Engineer: A loop histidine, set between a glycine and a serine, marks our site on a bacterial flavodoxin-like domain-containing protein.

The target is: MPGKEIHMRILVTYYSTGGNTKKVADAIYEALEKEDRDIKPVTEVDNTEDYSLIFLGFPIHGHSVPVAVHNFIKNIKPGVSLALFATHSSHKDSRLSREAVEHALSLSNASEVLGSFTCRGGADPEVLDRLKEKPEHREWASSAYSALSHPDESDLEDAKEFARDMLSKARKFEKHFL

The starting 77-residue minibinder is: SEIDRQMDIVLDLQFAAVDKYEKIIDEVRRKHGTDPENTEGFDIRNPELLAAYDGEDIVATYLQDRLQELLAAKRAQ

A model of the two together, with the target as the first chain:
């Protein structure tokens, strides 16, 4: 290993429409405070050539990653480690999370996906109010009110631990290439 | 309450789209599945699966954008 001269540059990037995914991105960024790191929306990333580890975040609206991040994933160069994070408030959250991660894997030709992290993001209270008026959604909506504070402190601490775990994995991976 | 009515329609469509595409994805996986005792080797790059994902995402993105427009309009009242 070429020890002291190895430099790992990290990107935390995200697509966020309601702010939930950005909160998780901010927590990941904070956990990496001692590292050479950048944070920016996916639309502001010019290229990925300078990064060894990329955290990519997105909301889950269905069984797949949002189209807004498709080209970003497809254009990640070989040898870059990828760590995924996502937020969801859908009624089918566990399956949707698993399927979205699988879809991200299918879009990546060359990235090493080290892992994924998923947490709840609170739905808009006005959306919950409308859903509560519908018999078929009432039970879900009523329980979802308790989730309005998510991502909460516990979720964000879990995201920080995820960040540290992915960094550790990325460093081990780089050692094996030398 | 026209905004509320339109929000209800969009929300119903969002739930229906998730349920519909779940069935489509299940059918694709069943059609192209491997031996039930060995699930390794299912091709996650299967073109039919990827087309289903793309179709769902177009619908989901449209509906989410519409919902956000309606929420903004409601708050402006």
């Amino acid at each position: 290993m070429p020890g002291k001269e190895i430099h790992m540059r990290i990107l935390v990037t995200y697509y966020s429409t309601g702010g939930n995914t950005k909160k998780v991105a901010d927590a990941i960024y904070e956990a990496l405070e001692k590292e050479d790191r950048d944070i920016k929306p996916v639309t502001e990333v010019d290229n990925t050539e300078d990064y060894s580890l990329i955290f990519l975040g997105f909301p889950i609206h269905g069984h797949s990653v949002p189209v807004a991040v498709h080209n970003f994933i497809k254009n990640i160069k070989p040898g870059v480690s990828l760590a995924l994070f996502a937020t969801h408030s859908s009624h089918k959250d566990s399956r949707l999370s698993r399927e979205a991660v699988e879809h991200a894997l299918s879009l990546s030709n060359a990235s090493e996906v080290l892992g994924s992290f998923t947490c709840r993001g609170g739905a808009d209270p006005e959306v919950l109010d409308r859903l509560k008026e519908k018999p078929e959604h009432r039970e879900w909506a009523s329980s979802a009110y308790s989730a309005l504070s998510h991502p909460d402190e516990s979720d964000l601490e879990d995201a920080k631990e995820f960040a540290r775990d992915m960094l550790s994995k990325a460093r081990k991976f780089e050692k094996h290439f030398l | 309450s026209e905004i509320d009515r339109q929000m209800d329609i969009v929300l119903d469509l969002q739930f229906a789209a998730v349920d519909k595409y779940e069935k489509i994805i299940d059918e694709v996986r069943r059609k192209h599945g491997t031996d039930p005792e060995n699930t390794e080797g299912f091709d996650i790059r299967n073109p039919e699966l990827l087309a289903a994902y793309d179709g769902e995402d177009i619908v989901a993105t449209y509906l989410q954008d519409r919902l956000q427009e309606l929420l903004a309009a409601k708050r402006a009242q």

Analyst: Every structure and outcome here is computed, and none is measured. Each variant is compared with the template, the best design so far. Mutations are always in the binder.

Engineer: What does R29F do? In helix 1, Arg29 forms salt bridges with target Glu99 and Glu102, close to the like-charged Arg95.

Analyst: Predicted binding is unchanged, so the template stays. Phe29 only grazes target Arg95 and Glu99. Relief from repulsion may offset the lost bridges.

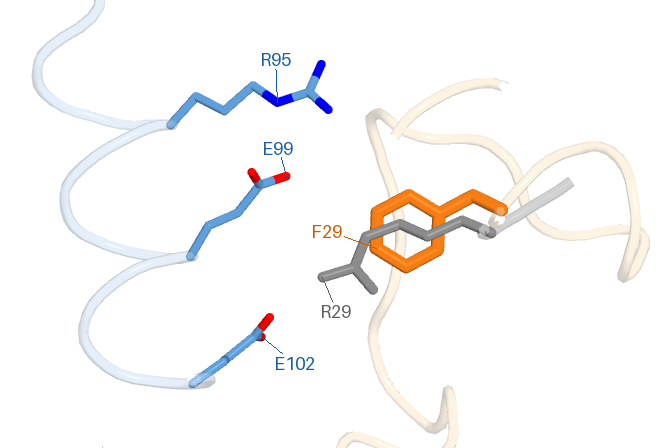
R29F near target Arg95, Glu99 and Glu102, with the old side chain gray, the new one orange and target residues blue. Only one of the repeated predictions is pictured each time, with dashes for its possible hydrogen bonds; the text counts only contacts that most of the models share.

Engineer: And E22S? Glu22, also in helix 1, lies against target Arg95 and pairs with its charge.

Analyst: It is predicted to be tolerated, but is not kept. Ser22 hydrogen-bonds to target His63 and makes a backbone hydrogen bond with Arg95, which may compensate for the salt bridge.

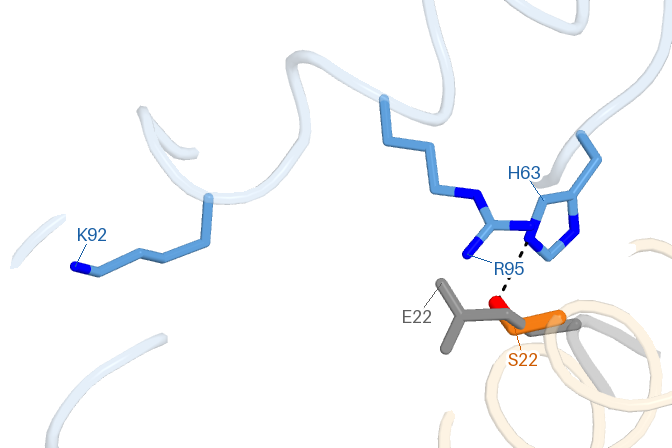
E22S with target His63, Lys92 and Arg95.

Engineer: How about M7I with Q64E? Met7 in helix 1 brushes target Glu126 and Arg130, while Gln64 in helix 2 rests on target His61.

Analyst: The variant is level with the template by the score and is set aside. Ile7 settles against target Arg130, and Glu64, similar in shape to glutamine, still meets His61.

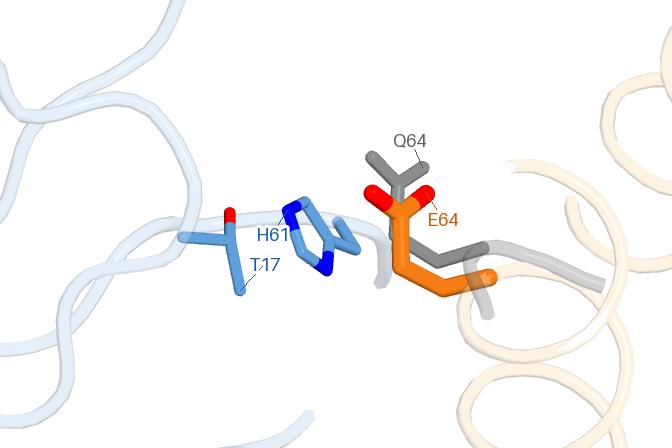
Q64E with target Thr17 and His61.

Engineer: What if Q64E comes with Q14M? Gln14 in helix 1 has no stable target contact.

Analyst: Predicted binding is unchanged, and neither is kept. Met14 finds no partner either, which may explain its tolerance, and Glu64 only skims target His61.

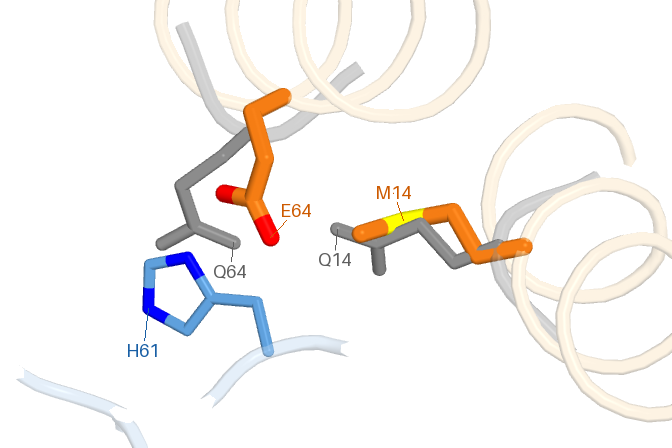
Q64E and Q14M with target His61.

Engineer: Consider R45Y with R75Y. Arg45, in the binder's loop, hydrogen-bonds to the target backbone at Leu105, Ser106 and Ser108. Arg75 in helix 2 pairs with target Asp124.

Analyst: The pair is predicted to be tolerated, leaving the template as it is. Tyr45 lacks the backbone bonds but stays against target Ser106. Tyr75 hydrogen-bonds to target Asp124 and leans on it and Glu126, perhaps balancing the losses.

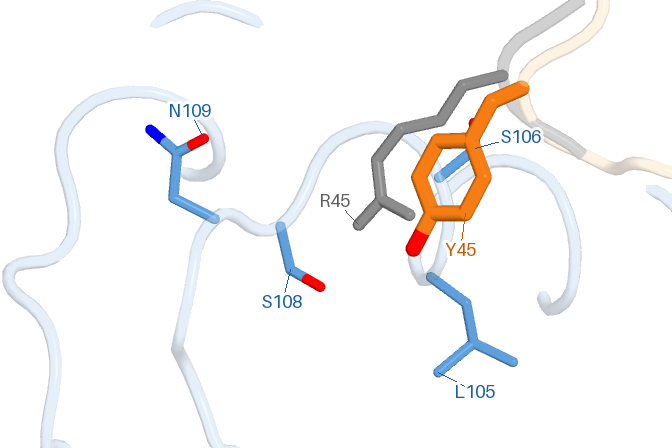
R45Y with target Leu105, Ser106, Ser108 and Asn109.

Engineer: And R29F with R75K, replacing the arginines that pair with target Glu99, Glu102 and Asp124?

Analyst: Predicted binding is about the same, so both arginines stay. Phe29 hardly reaches target Glu99, while Lys75 preserves the Asp124 bridge, suggesting that either positive side chain serves there.

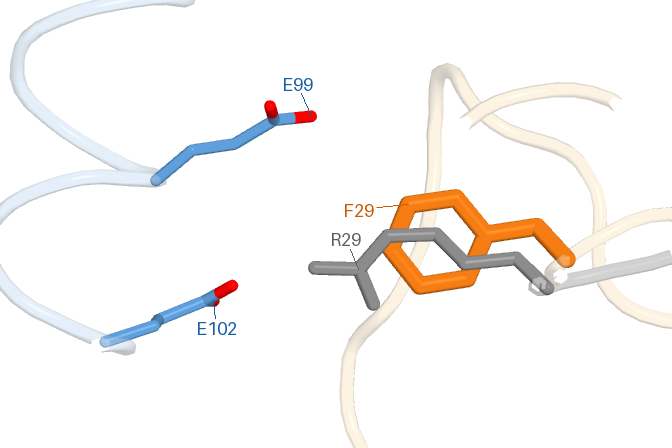
R29F with target Glu99 and Glu102.

Engineer: What about Y53R with A60M, both in helix 2? Tyr53 lies against target His63, Ser64 and His103 and hydrogen-bonds to Glu99. Ala60 has no consistent partner.

Analyst: Predicted binding is greatly improved, and this becomes the template. Arg53 forms salt bridges with target Glu99 and Glu102, bonds to the His63 backbone and touches His103. Met60 reaches target His61. Charge pairing and added packing may both help, but their shares cannot be separated.

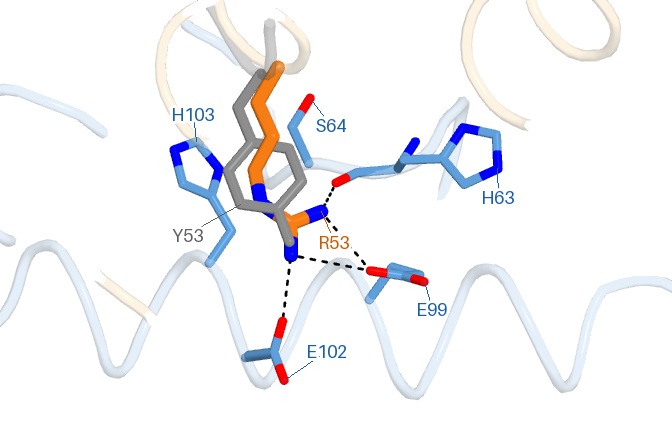
Y53R with target His63, Ser64, Glu99, Glu102 and His103.

Engineer: How does D57A fare with Q64E? Asp57 in helix 2 now hydrogen-bonds to target Ser64 and His70 and touches Val67. Gln64 still meets target His61.

Analyst: The variant is superior by the score, and both mutations carry forward. Ala57 makes only glancing contacts, and Glu64 stays on target His61. Binder Asp54 gains a hydrogen bond to target His103, and binder Glu56 one to the target's Ser64 backbone, though binder Arg45 and Arg53 lose backbone bonds. Removing Asp57 might spare the cost of burying a charge, but neither mutation appears alone.

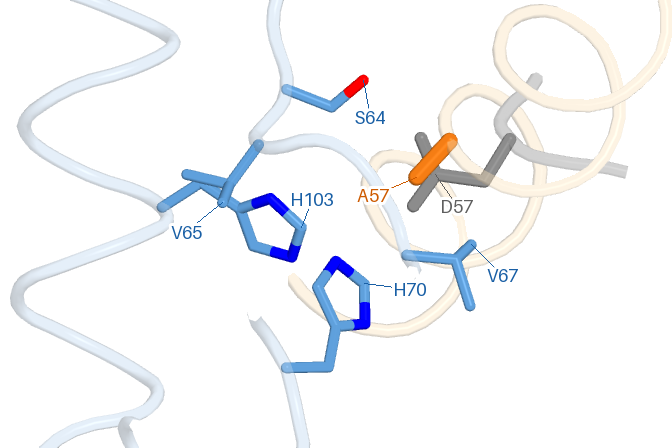
D57A with target Ser64, Val65, Val67, His70 and His103.

Engineer: Take R29K with L71K. Arg29 still bridges to target Glu99 and Glu102, and Leu71 in helix 2 covers target Asp124, Glu126 and Val127.

Analyst: Predicted binding is unchanged, and the template holds. Lys29 keeps the bridge to target Glu99 but sits near positive Arg95 and Arg98. Lys71 pairs with target Asp124 as binder Arg75 lets go, so one bridge seems to replace another.

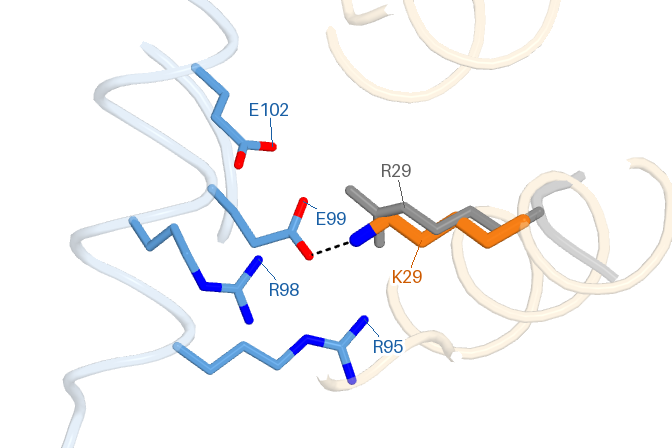
R29K with target Arg95, Arg98, Glu99 and Glu102.

Engineer: And D12A with E64Q? Asp12 in helix 1 pairs with target Lys134 and hydrogen-bonds to His137, near negative Glu136. Glu64 touches target His61.

Analyst: Together they are predicted to be tolerated, but are not adopted. Ala12 loses those contacts, while Gln64 stays on target His61. Binder Asp8 picks up target Lys134, possibly covering the loss.

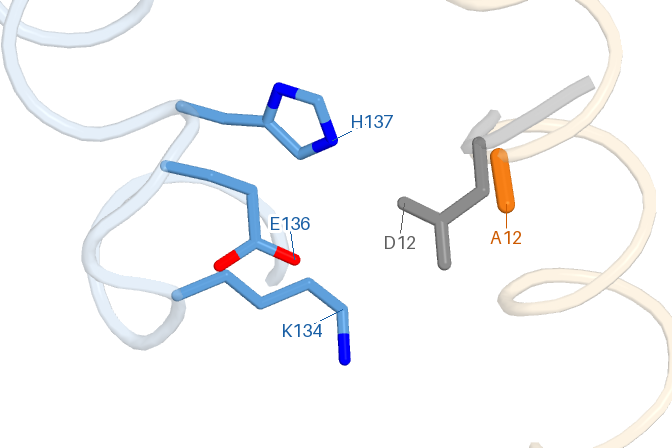
D12A with target Lys134, Glu136 and His137.

Engineer: What of T61D with E64M? Thr61 in helix 2 touches target Val67 and bonds to its backbone, and Glu64 lies on target His61.

Analyst: The score is about even, so neither is kept. Asp61 retains the packing without the hydrogen bond. Met64 also rests on target His61, suggesting that this contact needs no charge.

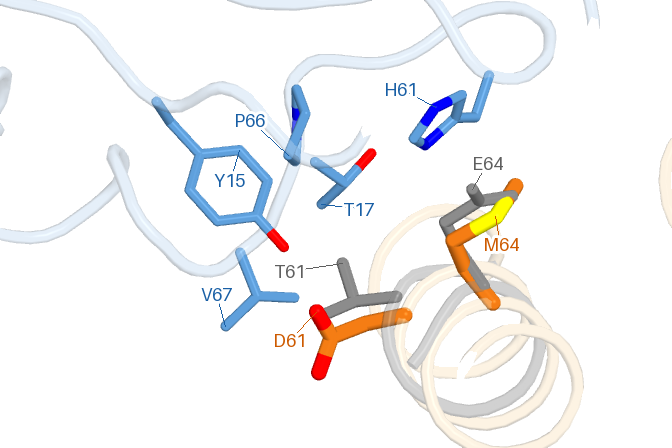
T61D and E64M with target Tyr15, Thr17, His61, Pro66 and Val67.

Engineer: How about D12N with E56N? Asp12 engages target Lys134 and His137. Glu56 in helix 2 fits against target Gly62 and His63, hydrogen-bonding to the backbone and side chains of His63 and Ser64.

Analyst: Predicted binding is sharply reduced, and the template stays. Asn12 keeps only the bond to target His137. Asn56 bonds to target Ser64 and the Gly62 backbone but loses His63. Binder Ile25 also leaves that histidine, and binder Glu22 loses its bridge to target Arg95. Since a variant with Ala12 is tolerated, the shorter, neutral Asn56 is the likelier cause, though it is not isolated.

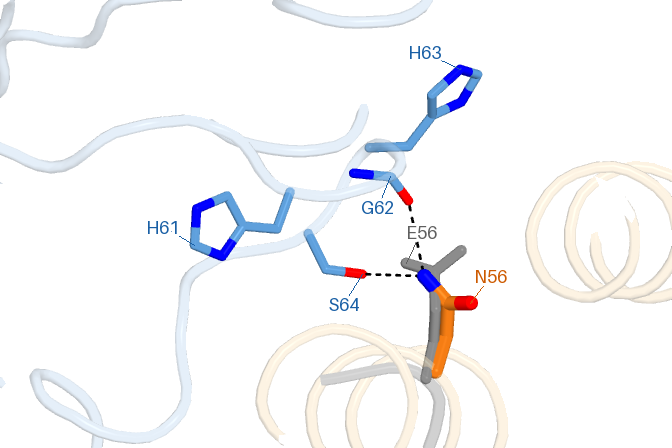
E56N with target His61, Gly62, His63 and Ser64.

Engineer: What does R29Y do? Arg29 still pairs with target Glu99 and Glu102, beside Arg95.

Analyst: It is predicted to improve binding and joins the template. Tyr29 hydrogen-bonds to target Glu99, and binder Asp65 gains a bond to target Tyr15. Tyrosine may avoid the repulsion that arginine and lysine face while offering a hydroxyl that phenylalanine lacks. The phenylalanine variants lack binder Arg53, however, so that comparison is imperfect.

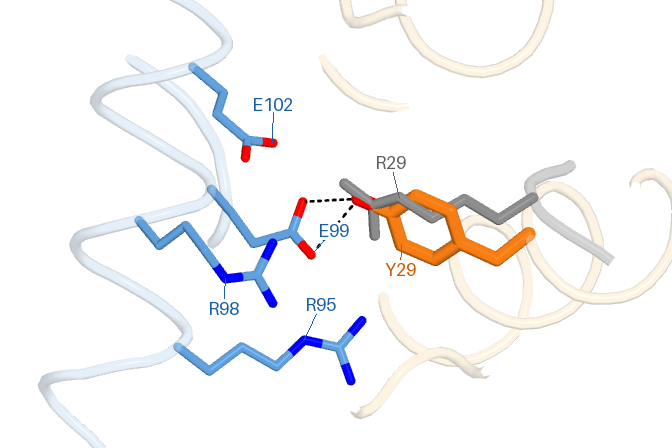
R29Y with target Arg95, Arg98, Glu99 and Glu102.

Engineer: And K74H? Lys74 in helix 2 forms a salt bridge with target Glu126, close to Arg130.

Analyst: Predicted binding is unchanged, and lysine stays. His74 scarcely meets target Glu126, but binder Arg75 takes up that bridge, which may compensate.

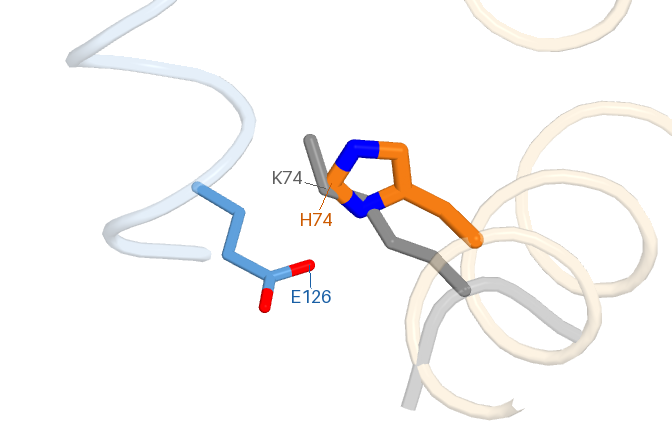
K74H with target Glu126.

Engineer: What about E64Q with R75K? Glu64 contacts target His61, and Arg75 pairs with target Asp124.

Analyst: The variant is neither superior nor inferior by the score and is not kept. Gln64 and Lys75 preserve those contacts, probably because both changes are conservative.

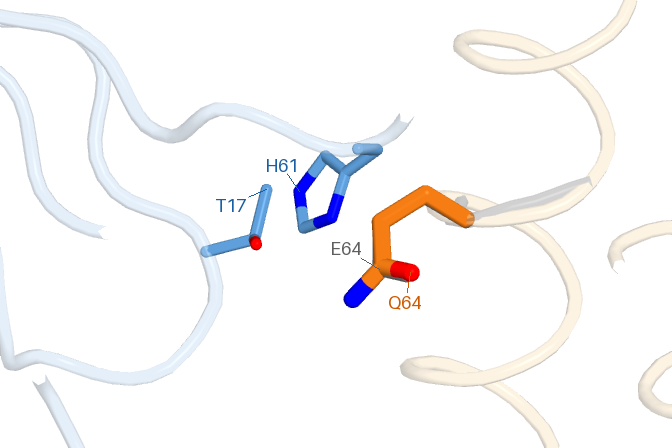
E64Q with target Thr17 and His61.

Engineer: Which design ranks highest?

Analyst: The one carrying R29Y, Y53R, D57A, A60M and Q64E. Its predicted binding is greatly improved over the start, and its interface is modelled with confidence.

Its sequence is: SEIDRQMDIVLDLQFAAVDKYEKIIDEVYRKHGTDPENTEGFDIRNPELLAARDGEAIVMTYLEDRLQELLAAKRAQ

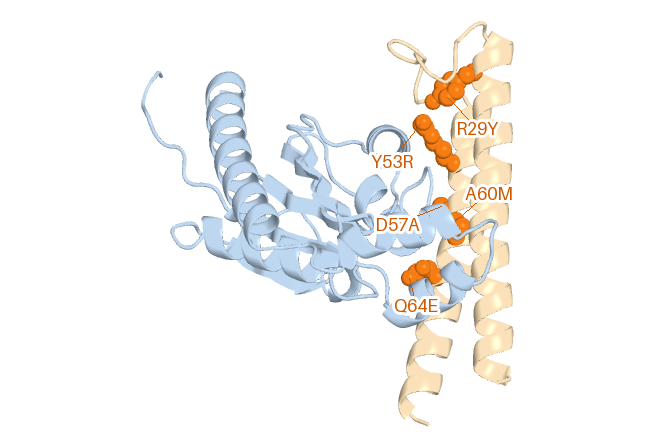
The whole final complex, with the target pale blue, the binder pale orange and side chains that differ from the start as orange spheres.

Engineer: What does this target want from a binder?

Analyst: The predictions favor a helix 2 that grips the target's histidine loop. That means glutamate at binder position 56 to hydrogen-bond with target His63 and Ser64, and arginine at 53 for target Glu99 and Glu102, together with methionine at 60 against target His61. A small alanine at 57 is favored alongside Glu64, although glutamine or methionine also fits at 64. In helix 1, position 29 suits tyrosine, a neutral hydrogen-bond donor amid mixed charges.

Binder Leu11, Phe15 and Leu67 supply hydrophobic cover for target Val127, Leu131 and Trp140, though no variant tests them. The salt bridges at binder positions 12, 22, 74 and 75 look replaceable, with no predicted gain from the swaps tried. The change to avoid is shortening and neutralizing Glu56, which together with D12N is predicted to be severely damaging.